# Side-chain changes in a minibinder against NusB

The target was the transcription antitermination protein NusB from Laribacter: MKTPRRRAREFAVQGIYQWQLNALTPATIEKNLRDNEQFAKADEALFRTLLYGVLNDPVRIESAIASHFERAPEDVSPVERAVLLMAAFELTQQAETPLAVIINEAIEIAKTFGGAEGHRFVNGVLDKYAAEVRPEEFEAVRSHRRNKRPAADKPVATDKPAAAE

The starting design was a 64-residue helical minibinder: MLTLEERIQKARGGFYNGLFQKKLAFQKIMEEKGIYTPENAKKLFRAFQGDAKALEELIEEIRQ

This is the structural model for those sequences.
């Protein structure tokens, strides 16, 4: 069963995908997404935070992560781009959401909506960006993984957020 | 159970409420055919931007 927060992220990705097609306003995109019967099961506050936060300045967000793509920009699919913009927004603007949650959600949504290999690309970009923007939390997560038996689903962001601005 | 042609017509017509649901319908058809490549994902996106040639090329490939 998908959680309300997973559903919110999925709808935000769908909205960002739609924005790439024809640059509708966030309000129009939200109105269209509300026609989906499953929208009532989503965390509406999180959905709006993600959609409007990304679409406030998507070019700035993409500029911040583009050096990590290791692909030509034209080779980044619209689903991959939507997931990356959303996760990058969360990493910098949602300090209360643990880094490991942000990355895991992004990977799973890329698997659900994208092609067979897109989630690997998403993971690679987000690992580099997370190390850049949350260096202390990133190191805490990395040390924990090295010191631990393999356990795929452990929450790893119990440490304090990265240092202040 | 819908035939392939019925699935194509539903995906290109007004059956689905939004473009993302249409995208998922085409993607599923292409995945079942083993042709949902990065190139075809980009072509599908162009088709939804109004590139009628991209759409017809995808549909021809689906029908093979």
């Amino acid at each position: 069963m998908k959680t309300p927060r997973r559903r919110a992220r999925e709808f935000a990705v769908q909205g960002i995908y739609q924005w790439q097609l024809n640059a509708l306003t966030p309000a129009t995109i939200e109105k269209n997404l509300r026609d989906n019967e499953q929208f009532a099961k989503a965390d509406e506050a999180l959905f709006r935070t993600l959609l409007y936060g990304v679409l406030n300045d998507p070019v700035r967000i993409e500029s911040a992560i583009a050096s990590h793509f290791e692909r030509a920009p034209e080779d980044v699919s619209p689903v991959e781009r939507a997931v990356l913009l959303m996760a990058a927004f969360e990493l910098t603007q949602q300090a209360e959401t643990p880094l490991a949650v942000i990355i895991n959600e992004a990977i799973e949504i890329a698997k659900t909506f994208g092609g067979a290999e897109g989630h690997r690309f998403v993971n690679g970009v987000l690992d580099k960006y997370a190390a850049e923007v949350r260096p202390e939390e990133f190191e805490a997560v990395r040390s924990h993984r090295r010191n631990k038996r393999p356990a795929a689903d452990k929450p790893v962001a119990t440490d304090k957020p990265a240092a202040a601005e | 159970m819908l035939t392939l042609e019925e699935r194509i017509q539903k995906a290109r017509g007004g059956f689905y409420n939004g473009l993302f649901q249409k995208k998922l319908a085409f993607q599923k058809i292409m995945e079942e055919k083993g042709i949902y490549t990065p190139e075809n994902a980009k072509k599908l996106f162009r088709a939804f931007q109004g590139d009628a040639k991209a759409l017809e090329e995808l549909i021809e490939e689906i029908r093979q």

The binder's first two helices lay across target Tyr17, Leu21, Pro78 and Phe113, with binder Phe20 and Phe45 supplying aromatic packing. Beside this patch, the target offered an acidic side chain, Asp75, and exposed backbone leading into the Gly114–Gly115 loop.

All structures and binding outcomes here were computed predictions, not measurements. Each mutant was made from the best binder so far, the incumbent, and its changes were carried forward only where stated.

## Mutant 1

The changes were lysine 23 to tyrosine and phenylalanine 48 to tyrosine. Lys23 had touched target Tyr17 and hydrogen-bonded to the target's Phe113 backbone, while Phe48 had rested on target Leu21. Carrying both, the modelled complex appeared far less stable than the starting one. No reliable binding geometry emerged, leaving neither change individually accountable.

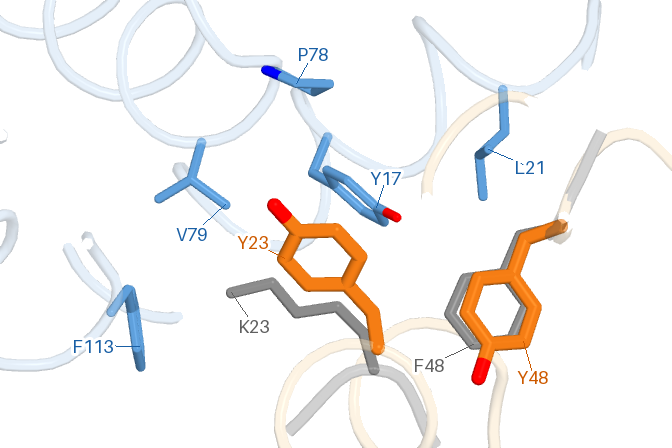
Lysine 23 and phenylalanine 48 to tyrosine near target Tyr17, Leu21 and Phe113, with old side chains gray, new ones orange and target residues blue. Each close-up shows one of several predicted models, with close polar atoms joined by dashes; a bond that most other predictions lack is treated as absent in the text.

## Mutant 2

This mutant combined leucine 19 to serine, tyrosine 36 to leucine and phenylalanine 45 to tryptophan. Leu19 had touched target Leu21, Tyr36 target Gly115, and Phe45 target Tyr17, Gln20, Leu21 and Pro78. The prediction was that the set greatly weakened binding. The binder could not be placed with confidence; lost nonpolar packing or an oversized ring may have contributed.

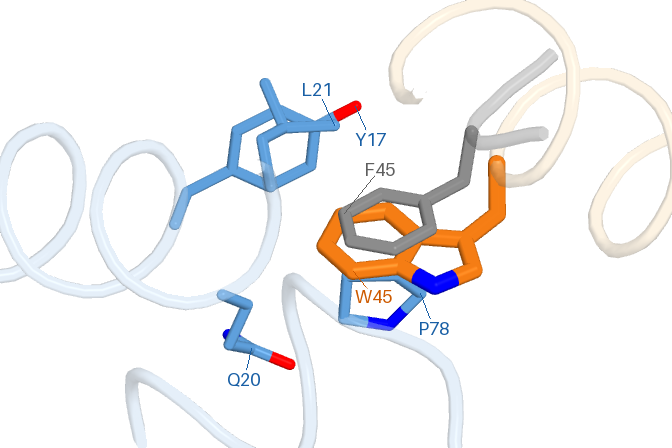
Phenylalanine 45 to tryptophan, overlaid on the earlier pose, with target Tyr17, Gln20, Leu21 and Pro78.

## Mutant 3

The first helix received leucine 19 to asparagine, lysine 23 to valine and glutamine 27 to aspartate. Leu19 had contacted target Leu21, Lys23 target Tyr17 and Phe113, and Gln27 the target backbone at Phe113 and Gly114. The computed effect on binding was strongly unfavorable. No dependable pose resulted, perhaps because valine and charged aspartate side chains cannot donate hydrogen bonds.

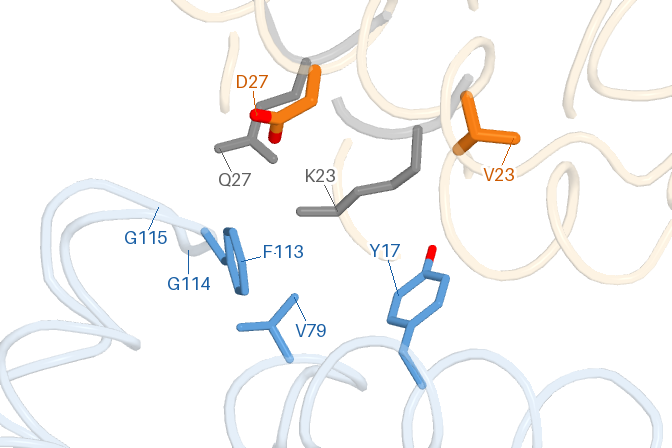
Glutamine 27 to aspartate and lysine 23 to valine, overlaid on the earlier pose, with target Tyr17, Phe113 and Gly114.

## Mutant 4

Leucine 19 to isoleucine, glutamine 27 to asparagine and lysine 42 to alanine replaced the respective partners of target Leu21, the Phe113–Gly114 backbone and Asp75. Together they worsened predicted binding sharply, and the binder's position became uncertain. Alanine could not preserve the salt bridge, and the shorter amide may have fallen short of the backbone.

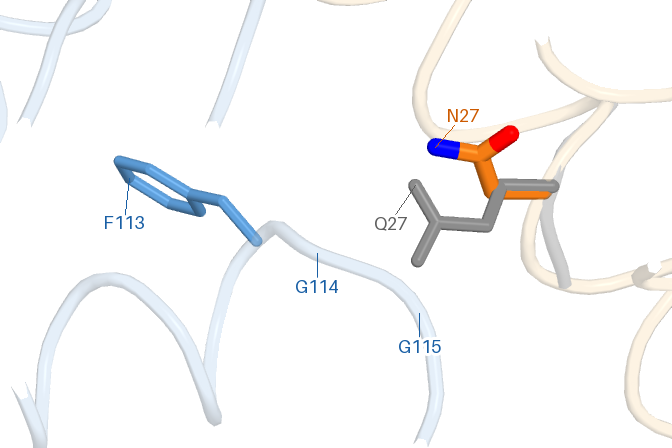
Glutamine 27 to asparagine, overlaid on the earlier pose, with target Phe113, Gly114 and Gly115.

## Mutant 5

Leucine 4 to lysine altered a first-helix residue with no persistent target contact. For this change, predicted binding was higher, and the mutant became the incumbent.

Lys4 made no lasting contact either. Elsewhere, binder Gln9 gained packing on target Lys31 and a hydrogen bond to target Asn32, and binder Arg12 reached target Thr28, while binder Leu19 and Phe48 left target Leu21. The benefit was presumably indirect.

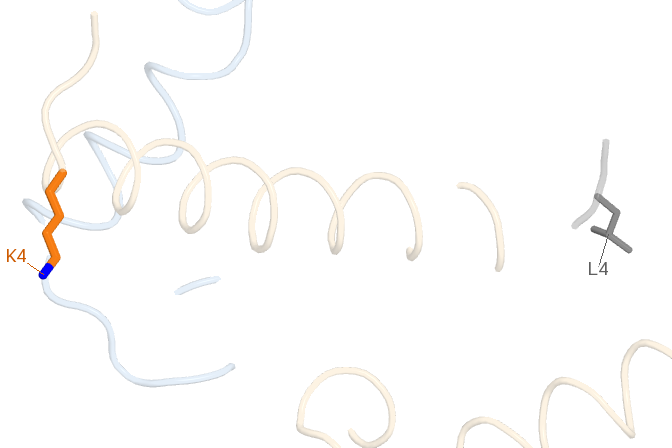
Leucine 4 to lysine, with the old binder overlaid on the new pose and no target residue near enough to draw.

## Mutant 6

Glutamine 27 to phenylalanine replaced a side chain hydrogen-bonded to the backbone of target Gly114. The expected effect was much weaker binding. No convincing pose remained, suggesting that a nonpolar ring could not substitute for the amide.

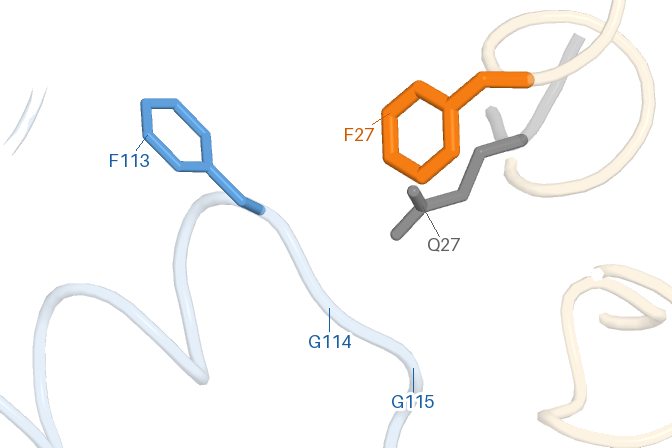
Glutamine 27 to phenylalanine, overlaid on the earlier pose, with target Phe113, Gly114 and Gly115.

## Mutant 7

Glutamine 21 to phenylalanine and alanine 41 to leucine enlarged residues on the first and second helices, neither in regular contact with the target. With this pair, the modelled complex appeared far less stable than the incumbent's. Its geometry was unresolved, so contacts offered no explanation.

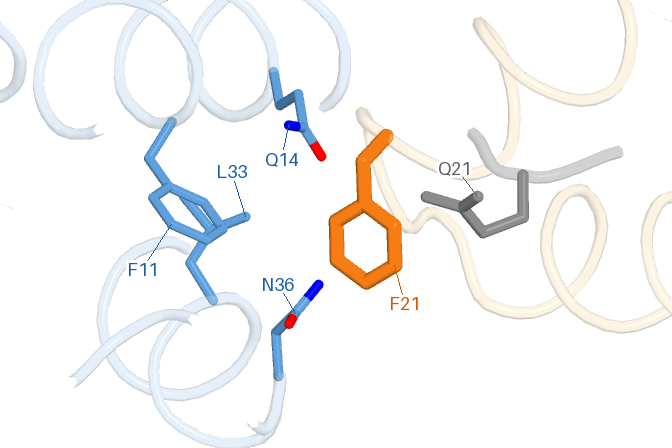
Glutamine 21 to phenylalanine, overlaid on the earlier pose, with target Phe11, Gln14, Leu33 and Asn36.

## Mutant 8

Lysine 23 to histidine accompanied isoleucine 62 to valine. Lys23 had contacted target Tyr17 and Phe113; Ile62, on the third helix, had no consistent target partner. The prediction was that the pair strengthened binding, and both were carried forward.

His23 hydrogen-bonded to target Tyr17 and packed against it and target Pro78. Binder Leu19 regained target Leu21 and binder Pro38 met target Asp75, while binder Tyr36 left target Gly115. A compact polar ring plausibly suited this spot, although its contribution was not separated from that of Val62, which stayed off the interface.

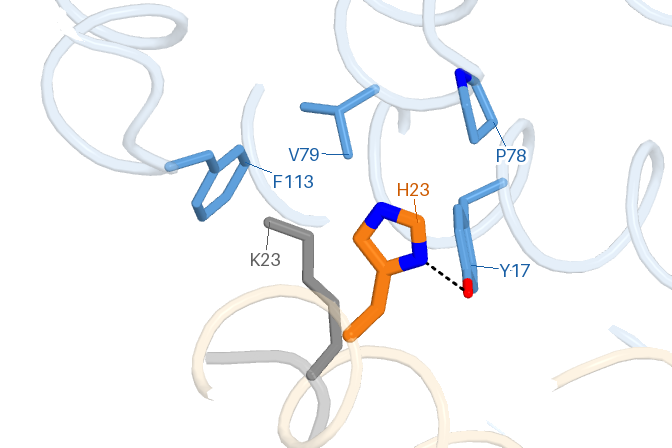
Lysine 23 to histidine, with target Tyr17, Pro78, Val79 and Phe113.

## Mutant 9

The changes were arginine 12 to serine, asparagine 17 to valine and glutamine 27 to valine. Arg12 had touched target Thr28, Asn17 had hydrogen-bonded to target Gln18 and the Asn32 backbone, and Gln27 had only grazed the target around Gly114. The computed verdict on binding was strongly unfavorable.

Ser12 and Val17 merely brushed the target, Val27 lay against target Gly114, and binder Gln9 lost a hydrogen bond to target Asp35. The loss of polar pairings was a plausible cause.

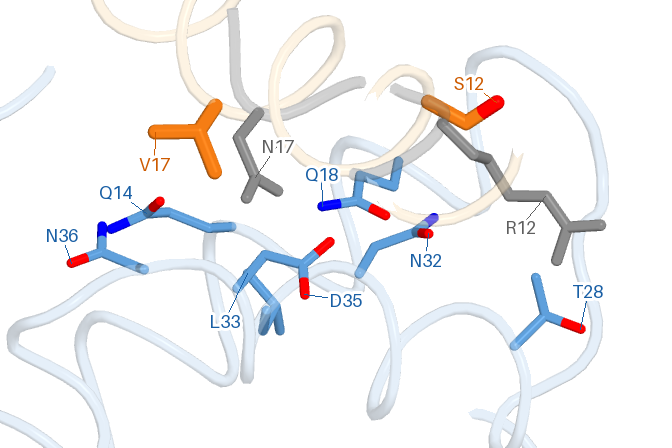
Asparagine 17 to valine and arginine 12 to serine, with target Gln18, Thr28 and Asn32.

## Mutant 10

Glycine 13 to arginine added a long side chain where the binder had skimmed target Asn32 and Asp35. This worsened predicted binding. Arg13 packed against target Lys31, Asn32 and Asp35, forming a salt bridge with the last, but binder Gln9 lost its contacts with all three. The new residue apparently displaced a more useful one.

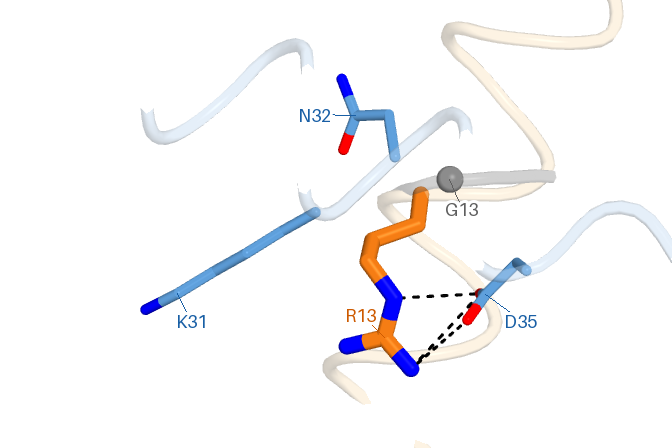
Glycine 13 to arginine, with target Lys31, Asn32 and Asp35.

## Mutant 11

Proline 38 to glutamine altered a second-helix residue resting on target Asp75. Predicted binding held about steady, and the incumbent remained. Gln38 kept the same contact, apparently adding nothing.

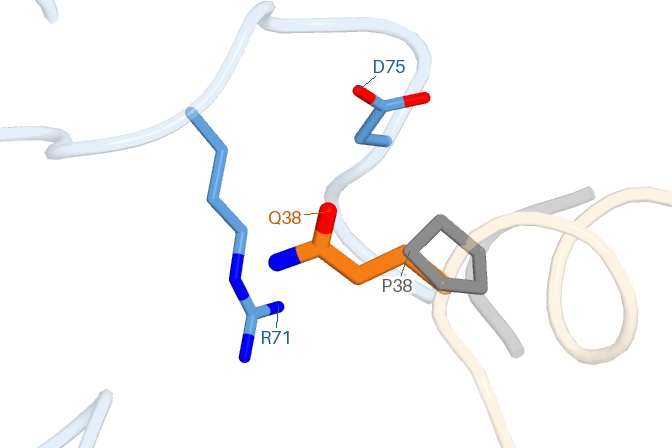
Proline 38 to glutamine, with target Arg71 and Asp75.

## Mutant 12

This mutant combined glutamine 21 to phenylalanine, proline 38 to lysine and alanine 41 to leucine. Only Pro38 had made a regular contact, with target Asp75. The expected effect was stronger binding, and all three entered the incumbent.

Lys38 formed a salt bridge with target Asp75, Phe21 met target Gln14, and Leu41 met target Ser77. Binder Gln27 also regained a hydrogen bond to the target's Phe113 backbone. Charge pairing probably helped, but no change was isolated. Phe21 and Leu41 had fared badly together in mutant 7, so their effect seemed to depend on the surrounding sequence.

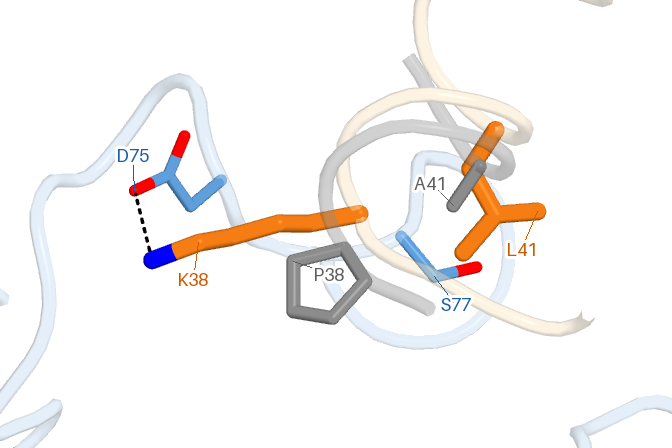
Proline 38 to lysine and alanine 41 to leucine, with target Asp75 and Ser77.

## Mutant 13

Leucine 24 to valine was paired with glutamine 27 to phenylalanine. Leu24 had touched target Phe113, and Gln27 had hydrogen-bonded to the target's Phe113–Gly114 backbone. Carrying both, the modelled complex appeared far less stable than the incumbent's. Val24 kept its contact, but Phe27 only leaned on target Gly114, and binder Lys38 lost its salt bridge. The missing polar interactions likely mattered.

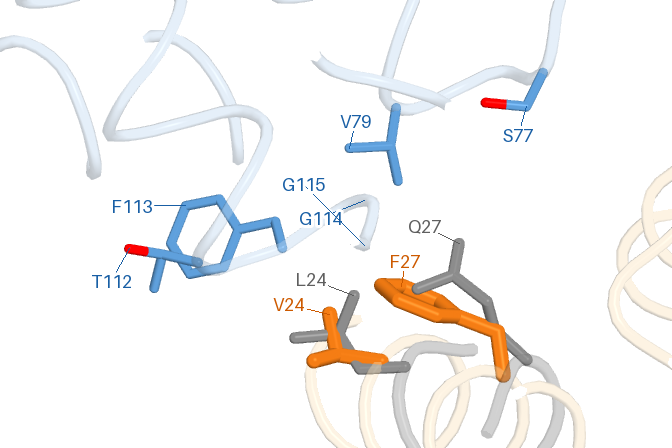
Glutamine 27 to phenylalanine and leucine 24 to valine, with target Val79, Phe113 and Gly114.

## Mutant 14

Glutamine 27 to phenylalanine was made alone, replacing the hydrogen-bond partner of target Phe113 and Gly114. The prediction was that it greatly weakened binding. Phe27 touched target Gly114, while binder His23, Glu31 and Leu41 lost contact with target Val79, Ala116 and Ser77, respectively. As in mutant 6, this change sufficed for a large loss, probably because exposed backbone needed a polar partner.

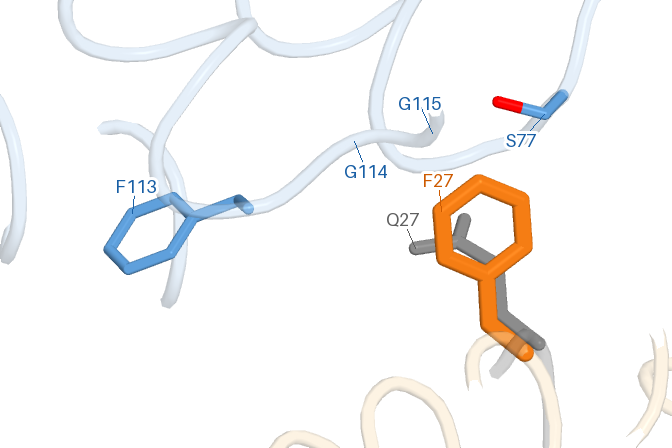
Glutamine 27 to phenylalanine, with target Ser77, Phe113, Gly114 and Gly115.

## Mutant 15

Phenylalanine 45 to tyrosine added a hydroxyl to the ring seated among target Tyr17, Gln20, Leu21 and Pro78. The computed effect on binding was unfavorable. Tyr45 hydrogen-bonded to the target's Gln20 backbone but no longer packed against target Tyr17. That aromatic contact may have outweighed both the new bond and the packing gained elsewhere.

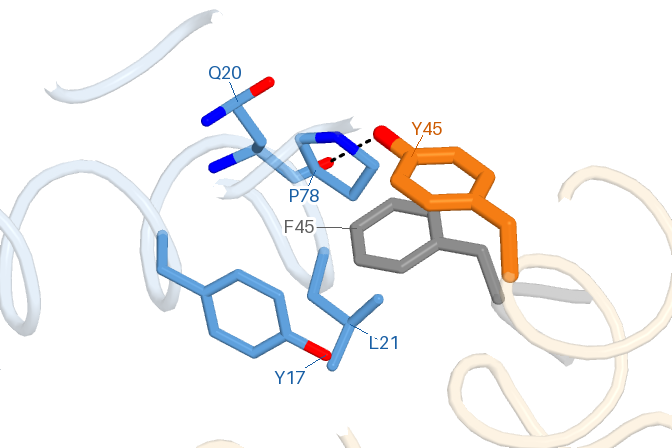
Phenylalanine 45 to tyrosine, with target Tyr17, Gln20, Leu21 and Pro78.

## Mutant 16

Leucine 24 to valine shortened a side chain lying on target Phe113. It left predicted binding essentially alone and was not retained. Val24 preserved the contact, and binder Phe20 additionally reached target Val13 and Val79. A smaller aliphatic residue seemed sufficient, pointing to Phe27 as the liability in mutant 13.

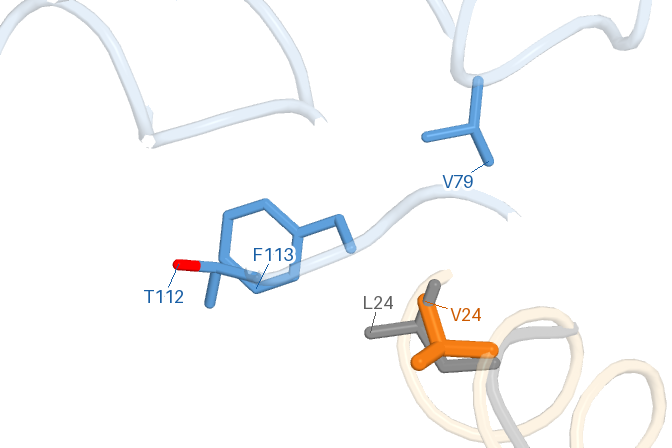
Leucine 24 to valine, with target Val79, Thr112 and Phe113.

## Mutant 17

The changes were glycine 13 to threonine, phenylalanine 20 to isoleucine and phenylalanine 21 to histidine. Gly13 had grazed target Asn32 and Asp35, both rings had touched target Gln14, and Phe20 had also contacted target Tyr17 and Phe113. For this set, predicted binding was far lower, with no trustworthy pose. Losing the central Phe20 ring was one possible cause.

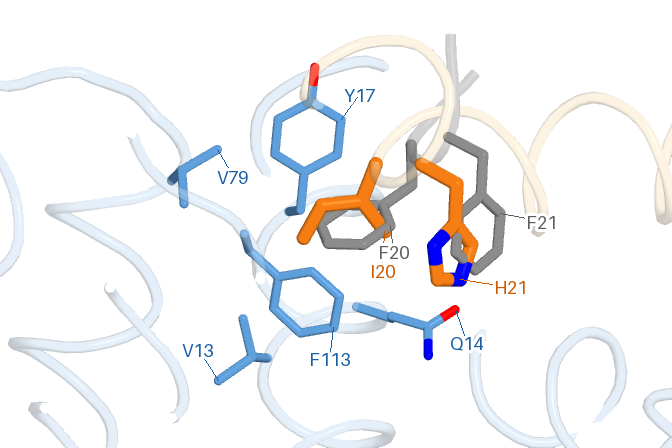
Phenylalanine 20 to isoleucine and phenylalanine 21 to histidine, with target Gln14, Tyr17 and Phe113.

## Mutant 18

Lysine 4 to leucine, phenylalanine 21 to glutamine and histidine 23 to lysine restored starting residues. Lys4 had lacked a target partner, Phe21 had touched target Gln14, and His23 had engaged target Tyr17, Pro78 and Val79. The expected effect was much weaker binding. No clear placement emerged, suggesting that at least one replaced residue helped sustain the interface.

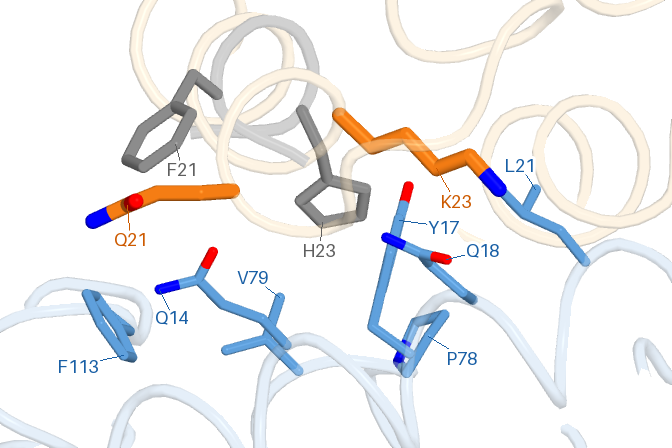
Phenylalanine 21 to glutamine and histidine 23 to lysine, overlaid on the earlier pose, with target Gln14, Tyr17 and Pro78.

## Mutant 19

Arginine 12 to asparagine removed a charge that only brushed target Thr28 and Asn32. Carrying it, the modelled complex appeared about as stable as the incumbent's, and the change was not kept. Asn12 made equally faint contacts, consistent with a peripheral position.

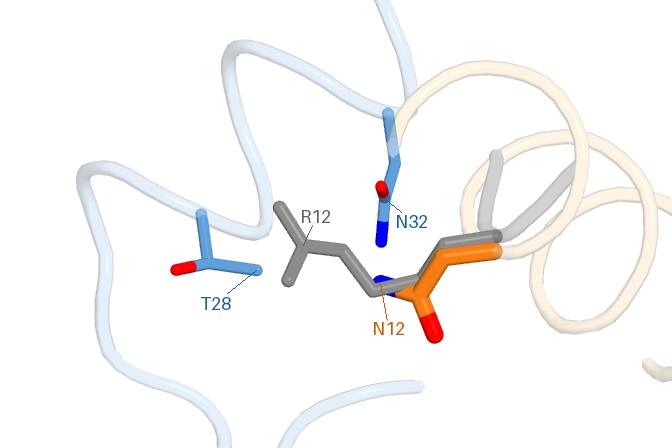
Arginine 12 to asparagine, with target Thr28 and Asn32.

## The final design and the target's preferences

Mutant 12 was the overall best, with far better predicted binding than the start. It carried Lys4, Phe21, His23, Lys38, Leu41 and Val62: MLTKEERIQKARGGFYNGLFFKHLAFQKIMEEKGIYTKENLKKLFRAFQGDAKALEELIEEVRQ

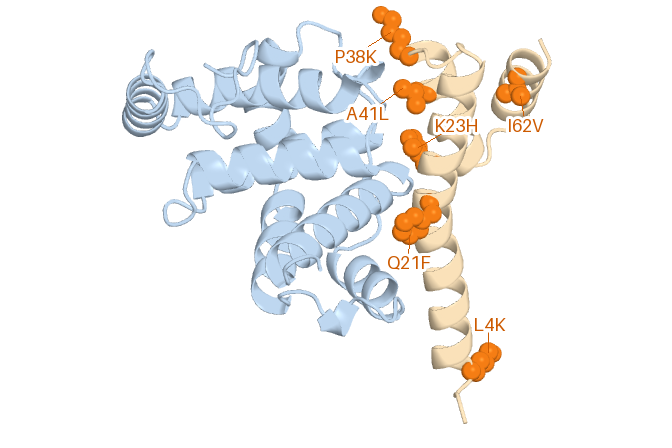
The final complex, with the target pale blue, the binder pale orange and side chains differing from the start as orange spheres.

The predictions favored an aromatic center around target Tyr17: binder Phe20 reaching target Phe113, binder Phe45 against target Leu21 and Pro78, and binder His23 combining packing with a hydrogen bond. Binder Leu19, Phe21 and Leu41 added flanking contacts, and position 24 accepted leucine or valine.

Around that center, they favored polar partners: binder Gln27 for the target's Phe113–Gly114 backbone, binder Lys38 and Lys42 for target Asp75, and the amides of binder Gln9 and Asn17 for the region of target Gln18 and Asn32. Binder Lys4 was favored despite lying off the interface. Evidence was most direct at positions changed singly; the other preferences rested on contacts and grouped changes.

The binder changes to avoid, by these predictions, were phenylalanine at 27, tyrosine at 45 and arginine at 13. Each still contacted the target, but at the expense of hydrogen bonds or packing already in place.